Scientist: How does a nanobody grip a surface where acidic side chains, exposed strand backbone and hydrophobic groups lie side by side? Charges give up their water reluctantly, and that is the problem at this site on a bacterial acylphosphatase.

The target is: MQHVHLLVKGRVQGVGFRFSAQQKAKEFNITGWVRNRNDGSVEIEAEGQDEDMTSFIEAIKQGPSPYAKITDVDIDEASTLEGYKAFDIK

The starting nanobody is: QVQLVESGGGMVQPGGSLRLSCAASGFTLSEYKMSWVRRAPGKGPEWVSTIYRNLKLTNYADSVKGRFTISRDNAKNTLYLQMNSLKPEDTALYYCAARLYREPLQHWGQGTQVTVSS

Predicted starting complex, target first:
């Protein structure tokens, strides 16, 4: 069970990214949230099993929306779980 | 008290290899996200590679992918960068860095110089 934070950079706002990220989270049994940042990046908090998390991160890196262009994904690992129950769009 | 010390740099001809080491003291290296960053003459810092705490993945800049390998030895509390097929554009001061989850402050070493020229 892992808890990670993703900061996604590129052309990622206004392109259906958050909705697509939520759909991928449901597909891989990931809980957490996604939100737009004022600097144009997208921020994700994610919790899930090890293999599910790897699949989710790969899906985010590939661009879950066909209109998004990912230029960088910064990944940080937390030492403790927050205990998210669903994957929310904020 | 917390210290990172890089070593293993030097002069090498194009196509050569070097292995950089980053020895950690005052903390347990395997509890951190660890990165290599380089600074070429007249350039700003360029991210090279990252190894994570628990995620089973390593990441590389496109410019070094397939030539460089990041690794660590937890028993020795040491991070490594194996650099193969070196090119003149790899000439830089190489630093290791440690970052905790969402901490703005990273710990850095002093750097080790790599010079690739004929």
């Amino acid at each position: 069970m892992q808890h990670v934070h993703l900061l996604v950079k590129g052309r990622v706002q206004g392109v259906g990214f958050r909705f697509s990220a939520q759909q991928k989270a449901k597909e891989f049994n990931i809980t957490g949230w996604v939100r737009n940042r004022n600097d144009g990046s997208v921020e994700i908090e994610a919790e899930g099993q090890d293999e599910d998390m790897t699949s989710f991160i790969e899906a985010i890196k590939q661009g879950p929306s066909p209109y998004a262009k990912i230029t960088d994904v910064d990944i940080d690992e937390a030492s403790t779980l927050e205990g998210y129950k669903a994957f929310d769009i904020k | 008290q917390v210290q990172l010390v890089e070593s293993g740099g030097g002069m090498v001809q194009p196509g050569g290899s070097l292995r950089l080491s980053c020895a950690a003291s005052g903390f347990t290296l395997s509890e951190y996200k660890m990165s290599w960053v380089r600074r070429a003459p007249g350039k700003g810092p360029e991210w090279v590679s990252t190894i994570y705490r628990n995620l089973k993945l390593t990441n590389y800049a496109d410019s070094v992918k397939g030539r460089f390998t990041i690794s660590r030895d937890n028993a020795k509390n040491t991070l490594y960068l194996q650099m193969n097929s070196l090119k003149p554009e790899d000439t830089a001061l190489y630093y290791c860095a440690a970052r905790l989850y969402r901490e703005p402050l990273q710990h850095w070493g002093q750097g080790t110089q790599v010079t690739v020229s004929s």

Colleague: Every structure and binding effect here is computed, and none is measured. Numbering runs sequentially along each chain, without an antibody scheme. Initially, the binder's Lys33 in CDR1 and Arg99 in CDR3 form salt bridges with the target's Asp74 and Asp76, while the CDR2 backbone hydrogen-bonds to target Glu77.

Scientist: What happens when the binder changes Tyr52 to Leu, Leu55 to Met and Arg102 to Leu?

Colleague: The set is predicted to be neutral, so the starting design remains the baseline. In CDR2, Leu52 lies against target Ile75 and Glu77 as tyrosine does, and Met55 keeps target Ile57 while exchanging Val4 for Met53. In CDR3, Leu102 gives up the salt bridge to target Glu43 but adds contact with Asp76, which may compensate.

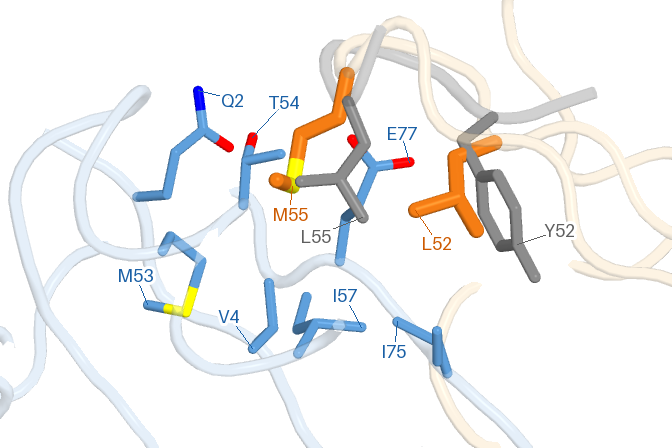
Leu55 to Met and Tyr52 to Leu, with old side chains gray, new ones orange and target residues, including Val4, Ile57 and Ile75, blue. Each close-up shows one of several predicted models, with close polar atoms joined by dashes; the text follows the consensus of the predictions, so the two can differ.

Scientist: And Tyr52 to Leu with Leu55 to Tyr and Arg102 to Lys?

Colleague: Predicted affinity is far lower, and no reliable complex emerges. Since Leu52 is tolerated in the previous trial and Lys102 keeps its charge, suspicion falls on Tyr55. Its ring may be too bulky for leucine's place against target Val4 and Ile57.

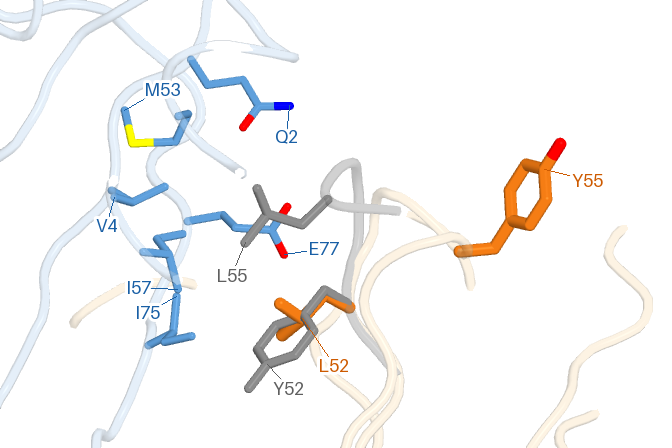
Leu55 to Tyr and Tyr52 to Leu, overlaid on the earlier pose near target Val4, Ile57 and Ile75.

Scientist: What about Leu55 to Lys, Asn59 to Trp and Arg102 to Glu?

Colleague: That comes out far behind in the prediction. With no trustworthy placement, the old contacts are the only guide. Lys55 would bring charge into a hydrophobic patch, Trp59 would probably forfeit the hydrogen bond to target Lys61, and Glu102 would face another acid, target Glu43.

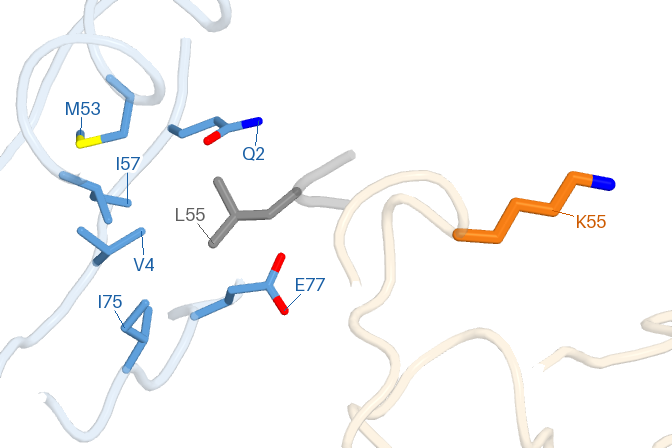
Leu55 to Lys, overlaid on the earlier pose near target Val4 and Ile57.

Scientist: How do Asn54 to Lys and Leu57 to Met fare?

Colleague: The predicted effect is positive, and both CDR2 substitutions enter the baseline. Lys54 keeps the backbone hydrogen bond to target Glu77, and now also reaches Gln2 and bonds to the backbone of Met1. Binder Met57 rests against target Ile57, whereas leucine has no lasting contact. Although binder Arg53 loses a bond to the Glu77 backbone, the longer side chains seem to widen the interface.

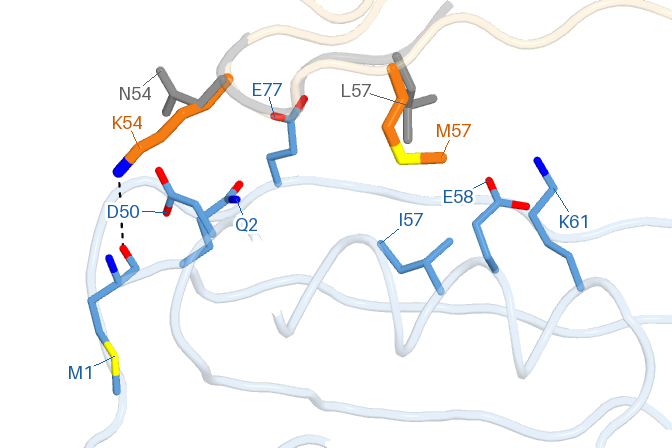
Asn54 to Lys and Leu57 to Met, with target Met1, Gln2 and Ile57.

Scientist: What follows from Leu55 to Phe and Arg99 to Ser?

Colleague: The pair is predicted to be strongly deleterious, and its position on the target is uncertain. Serine cannot replace arginine's salt bridges to target Asp74 and Asp76, and a rigid ring may fit poorly beside target Val4 and Ile57.

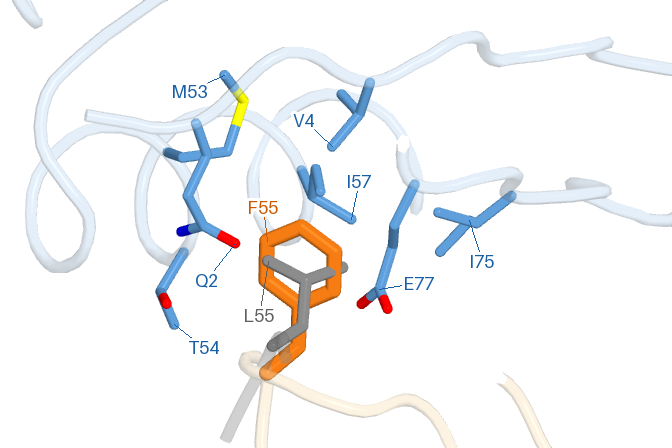
Leu55 to Phe, with target Val4, Met53 and Ile57.

Scientist: And Arg53 to Lys, Leu55 to Ile and Lys56 to Pro?

Colleague: They are predicted to be harmless, but the baseline stays. Lys53 hydrogen-bonds to the backbone of target Glu77 instead of Ala78. Ile55 loses target Gln2 and Val4 but holds Ile57, suggesting that another aliphatic residue can serve here. Pro56 just grazes target Thr54.

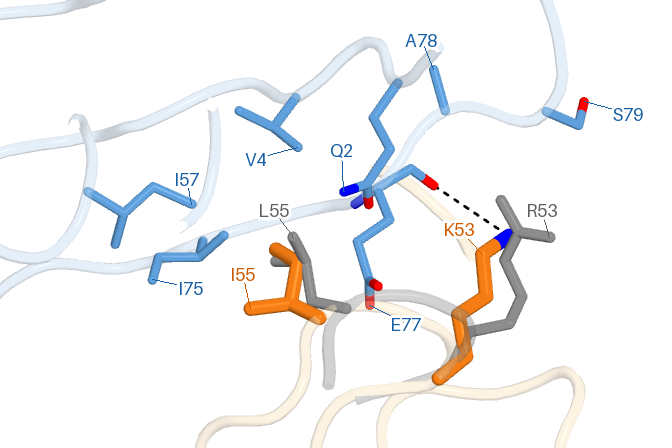
Leu55 to Ile and Arg53 to Lys, with target Val4, Ile57, Glu77 and Ala78.

Scientist: What does Tyr52 to Lys do alongside Arg99 to His?

Colleague: The predicted effect is strongly negative, with no dependable binding geometry. Histidine is shorter than arginine and mostly uncharged, so it probably pairs poorly with the target's aspartates. Lys52 also replaces the ring covering target Ile75 with a flexible, charged chain.

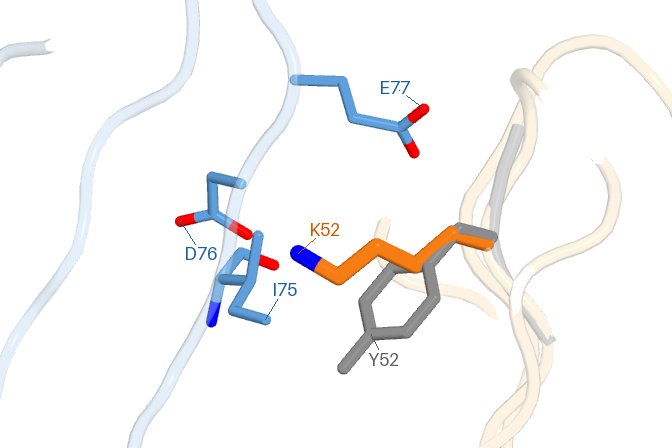
Tyr52 to Lys, overlaid on the earlier pose near target Ile75, Asp76 and Glu77.

Scientist: How about Lys33 to Arg, Met57 to His and Arg99 to Lys?

Colleague: Predicted affinity is lower, and the arrangement of the complex is unclear. The charges facing target Asp74 and Asp76 are conserved, so their reach and shape may matter. Alternatively, the more polar histidine may suit target Ile57 less well than methionine.

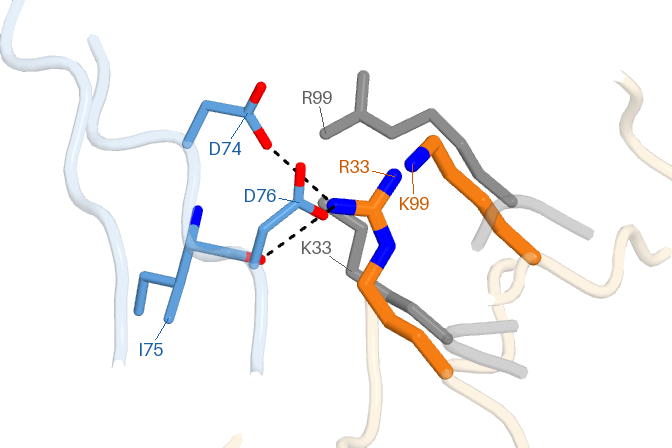
Lys33 to Arg and Arg99 to Lys, with target Asp74, Ile75 and Asp76.

Scientist: And Lys33 to Arg with Arg99 to Leu?

Colleague: This trial comes out behind in the prediction. Arg33 reproduces lysine's salt bridges and its hydrogen bond to the backbone of target Ile75, but Leu99 has no persistent partner. Losing the bridges from position 99 to both aspartates is the likelier cause.

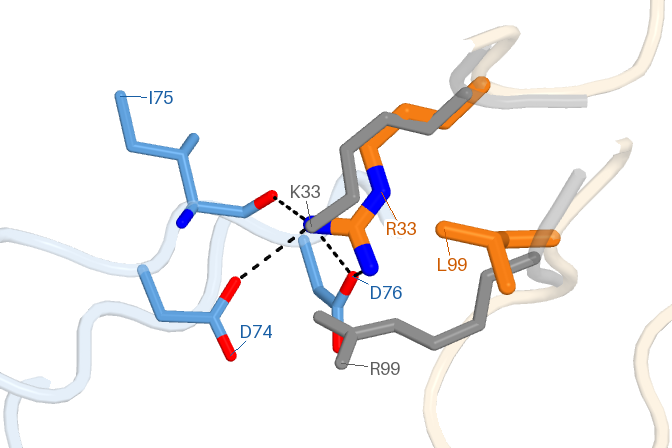
Lys33 to Arg and Arg99 to Leu, with target Asp74, Ile75 and Asp76.

Scientist: What comes of Leu55 to Arg and Tyr101 to Leu?

Colleague: Together they are predicted to be very harmful, leaving no credible pose. In the baseline, Tyr101 of CDR3 nestles among target His5, Asp76, Glu77 and Ala78 and hydrogen-bonds to Glu45. Leucine offers neither ring nor hydroxyl, and Arg55 would put charge against hydrophobic surface. Either could account for the drop.

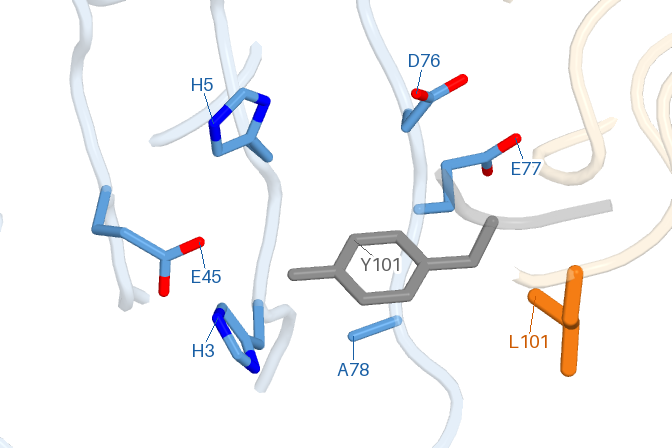
Tyr101 to Leu, overlaid on the earlier pose near target His5, Glu45 and Asp76.

Scientist: What about Lys54 to Asn, Tyr101 to Phe and Arg102 to Trp?

Colleague: The predicted effect is negative. Asn54 no longer reaches target Met1 or Gln2. Phe101 stays against target His5 and Asp76 but loses Glu77, Ala78 and the bond to Glu45. Trp102 surrenders arginine's contacts, including the salt bridge to target Glu43. Each loses something, so none can be singled out.

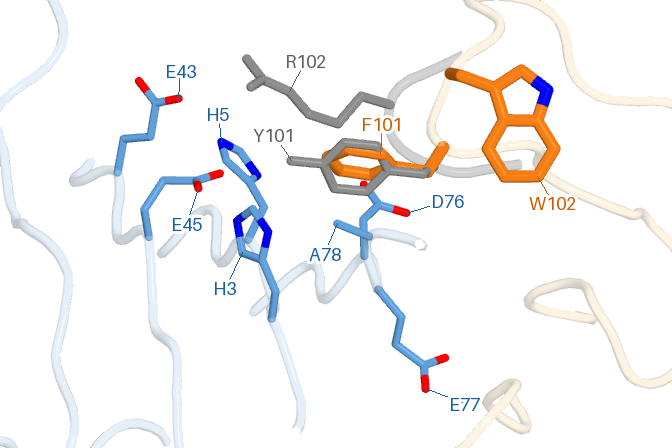
Tyr101 to Phe and Arg102 to Trp, with target His5, Glu43 and Glu45.

Scientist: And Arg53 to Lys, Thr58 to Lys and Arg99 to Lys?

Colleague: Predicted affinity is about the same, and the baseline is unchanged. Lys53 again shifts a hydrogen bond from target Ala78 to Glu77, while binder position 58 stays out of steady contact. Lys99 bridges to target Asp76 but not Asp74, so in this setting a shorter cation appears sufficient.

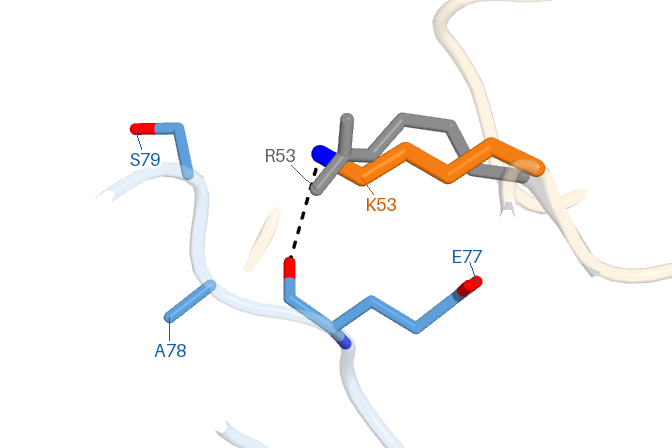
Arg53 to Lys, with target Glu77, Ala78 and Ser79.

Scientist: How do Tyr52 to Phe, Arg53 to Asn and Lys54 to Thr compare?

Colleague: They come out behind in the prediction. Phe52 preserves tyrosine's contacts, but Asn53 retains only its backbone bond to target Glu77. Thr54 gains hydrogen bonds to target Gln2 and Glu77 while losing Met1 and the packing against Gln2. Removing long, positive side chains beside an acidic strand may outweigh the new bonds.

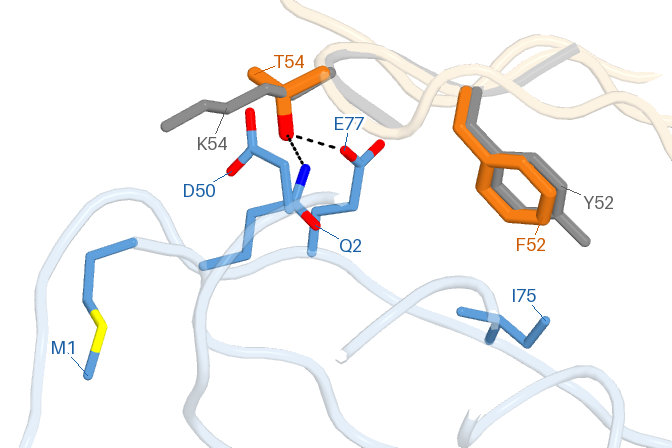
Lys54 to Thr and Tyr52 to Phe, with target Met1, Gln2, Ile75 and Glu77.

Scientist: What happens with Arg53 to Lys, Asn59 to Asp and Pro104 to Lys?

Colleague: The combination is predicted to be beneficial and becomes the baseline. Asp59 in CDR2 turns a hydrogen bond with target Lys61 into a salt bridge. That is a plausible source of the gain, though not isolated: Lys53 makes the same shift as in the neutral trials, and Lys104 in CDR3 has no stable contact. The gain comes despite binder Arg102 now sitting near the like-charged target Arg37.

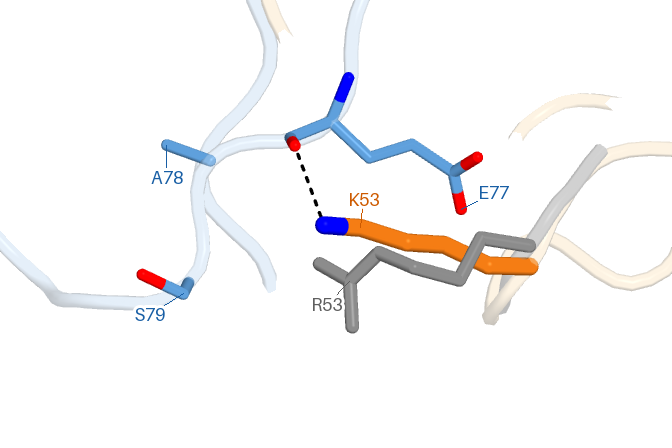
Arg53 to Lys, beside target Glu77, Ala78 and Ser79.

Scientist: And Tyr52 to Arg with Lys54 to His?

Colleague: Predicted affinity is much lower, and the binder cannot be placed with confidence. In this baseline, Lys54 holds target Glu77 only through its own backbone, which histidine could also do. Arg52 is therefore more suspect: like lysine there, it may cover target Ile75 poorly despite the nearby acid.

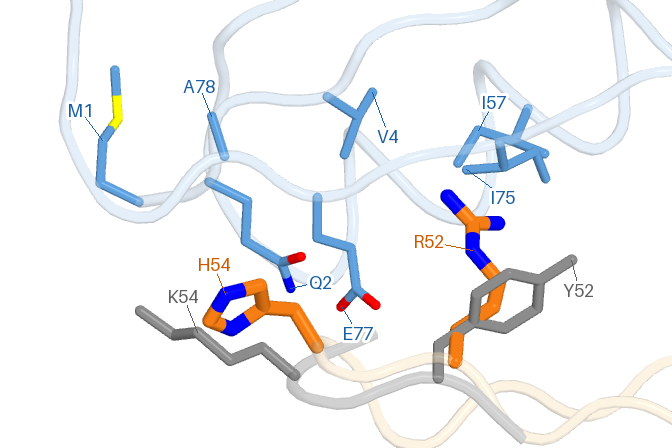
Tyr52 to Arg and Lys54 to His, overlaid on the earlier pose near target Gln2, Ile75 and Glu77.

Scientist: What about Lys56 to Pro and Thr58 to Lys?

Colleague: This pair comes out ahead in the prediction and joins the baseline. Pro56 only brushes target Thr54, and Lys58 has no steady partner. Elsewhere, binder Lys54 meets target Gln2 as Leu55 leaves it, binder Met57 adds target Thr54, and the backbone of binder Arg102 bonds to target Asp76. Proline may stiffen CDR2, but both substitutions also occur in neutral trials, and their own contacts do not explain the gain.

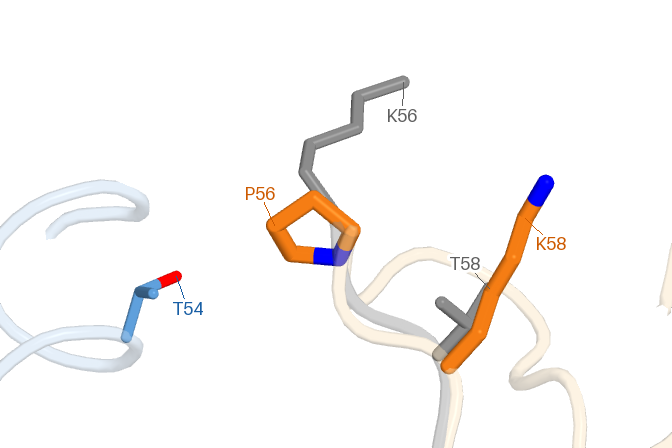
Lys56 to Pro and Thr58 to Lys, with target Thr54.

Scientist: How do Tyr52 to Asn, Asp59 to Tyr and Tyr101 to Met fare?

Colleague: They are predicted to be highly deleterious, with no convincing complex. Asn52 offers target Ile75 little hydrophobic surface, Tyr59 has no charge for target Lys61, and Met101 has no hydroxyl for target Glu45. All may contribute.

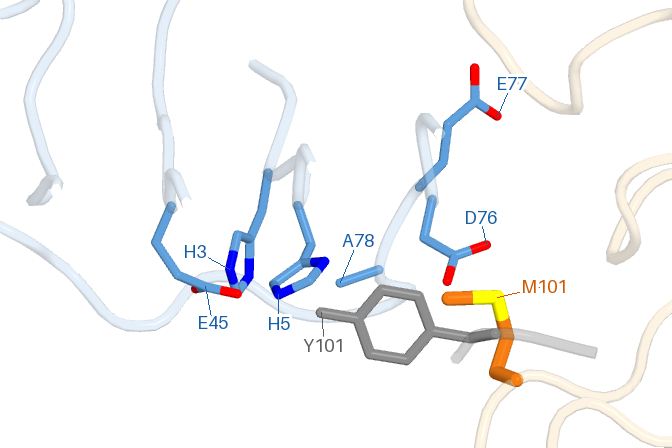
Tyr101 to Met, with target His5, Glu45 and Asp76.

Scientist: Which design is best overall?

Colleague: The baseline carrying Arg53 to Lys, Asn54 to Lys, Lys56 to Pro, Leu57 to Met, Thr58 to Lys, Asn59 to Asp and Pro104 to Lys. It comes out far ahead of the start in the prediction, with moderate confidence in the modelled interface.

Its sequence is: QVQLVESGGGMVQPGGSLRLSCAASGFTLSEYKMSWVRRAPGKGPEWVSTIYKKLPMKDYADSVKGRFTISRDNAKNTLYLQMNSLKPEDTALYYCAARLYREKLQHWGQGTQVTVSS

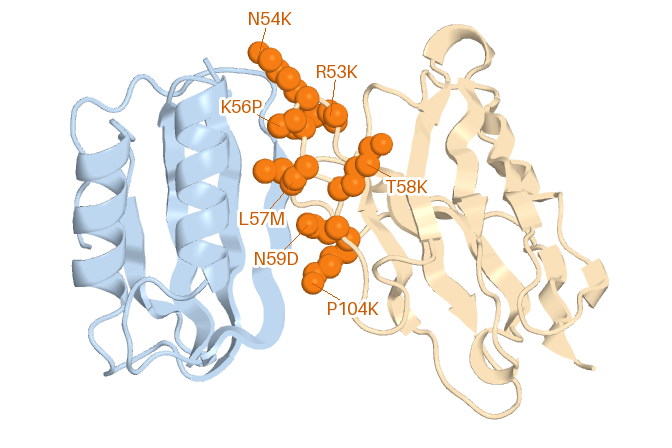
The whole final complex, with the target pale blue, the binder pale orange and side chains that differ from the start as orange spheres.

Scientist: So what does this target want from a binder?

Colleague: The predictions favor charges matched locally: Lys33 and Arg99 facing target Asp74 and Asp76, and Asp59 facing target Lys61. Arg102 pairs with target Glu43, although leucine is tolerated there in one combination. They also favor long, positive residues at binder positions 53 and 54, with the CDR2 backbone bonded to target Glu77.

For packing, they favor a hydrophobic side chain at 52 over target Ile75, an aliphatic one at 55 and methionine at 57 against target Ile57, and tyrosine at 101 for target His5 and Glu45. They disfavor positive or small polar residues at 52, rings or positive charges at 55, uncharged residues at 99 and replacing Tyr101. Because every trial combines substitutions, each of these preferences remains an inference.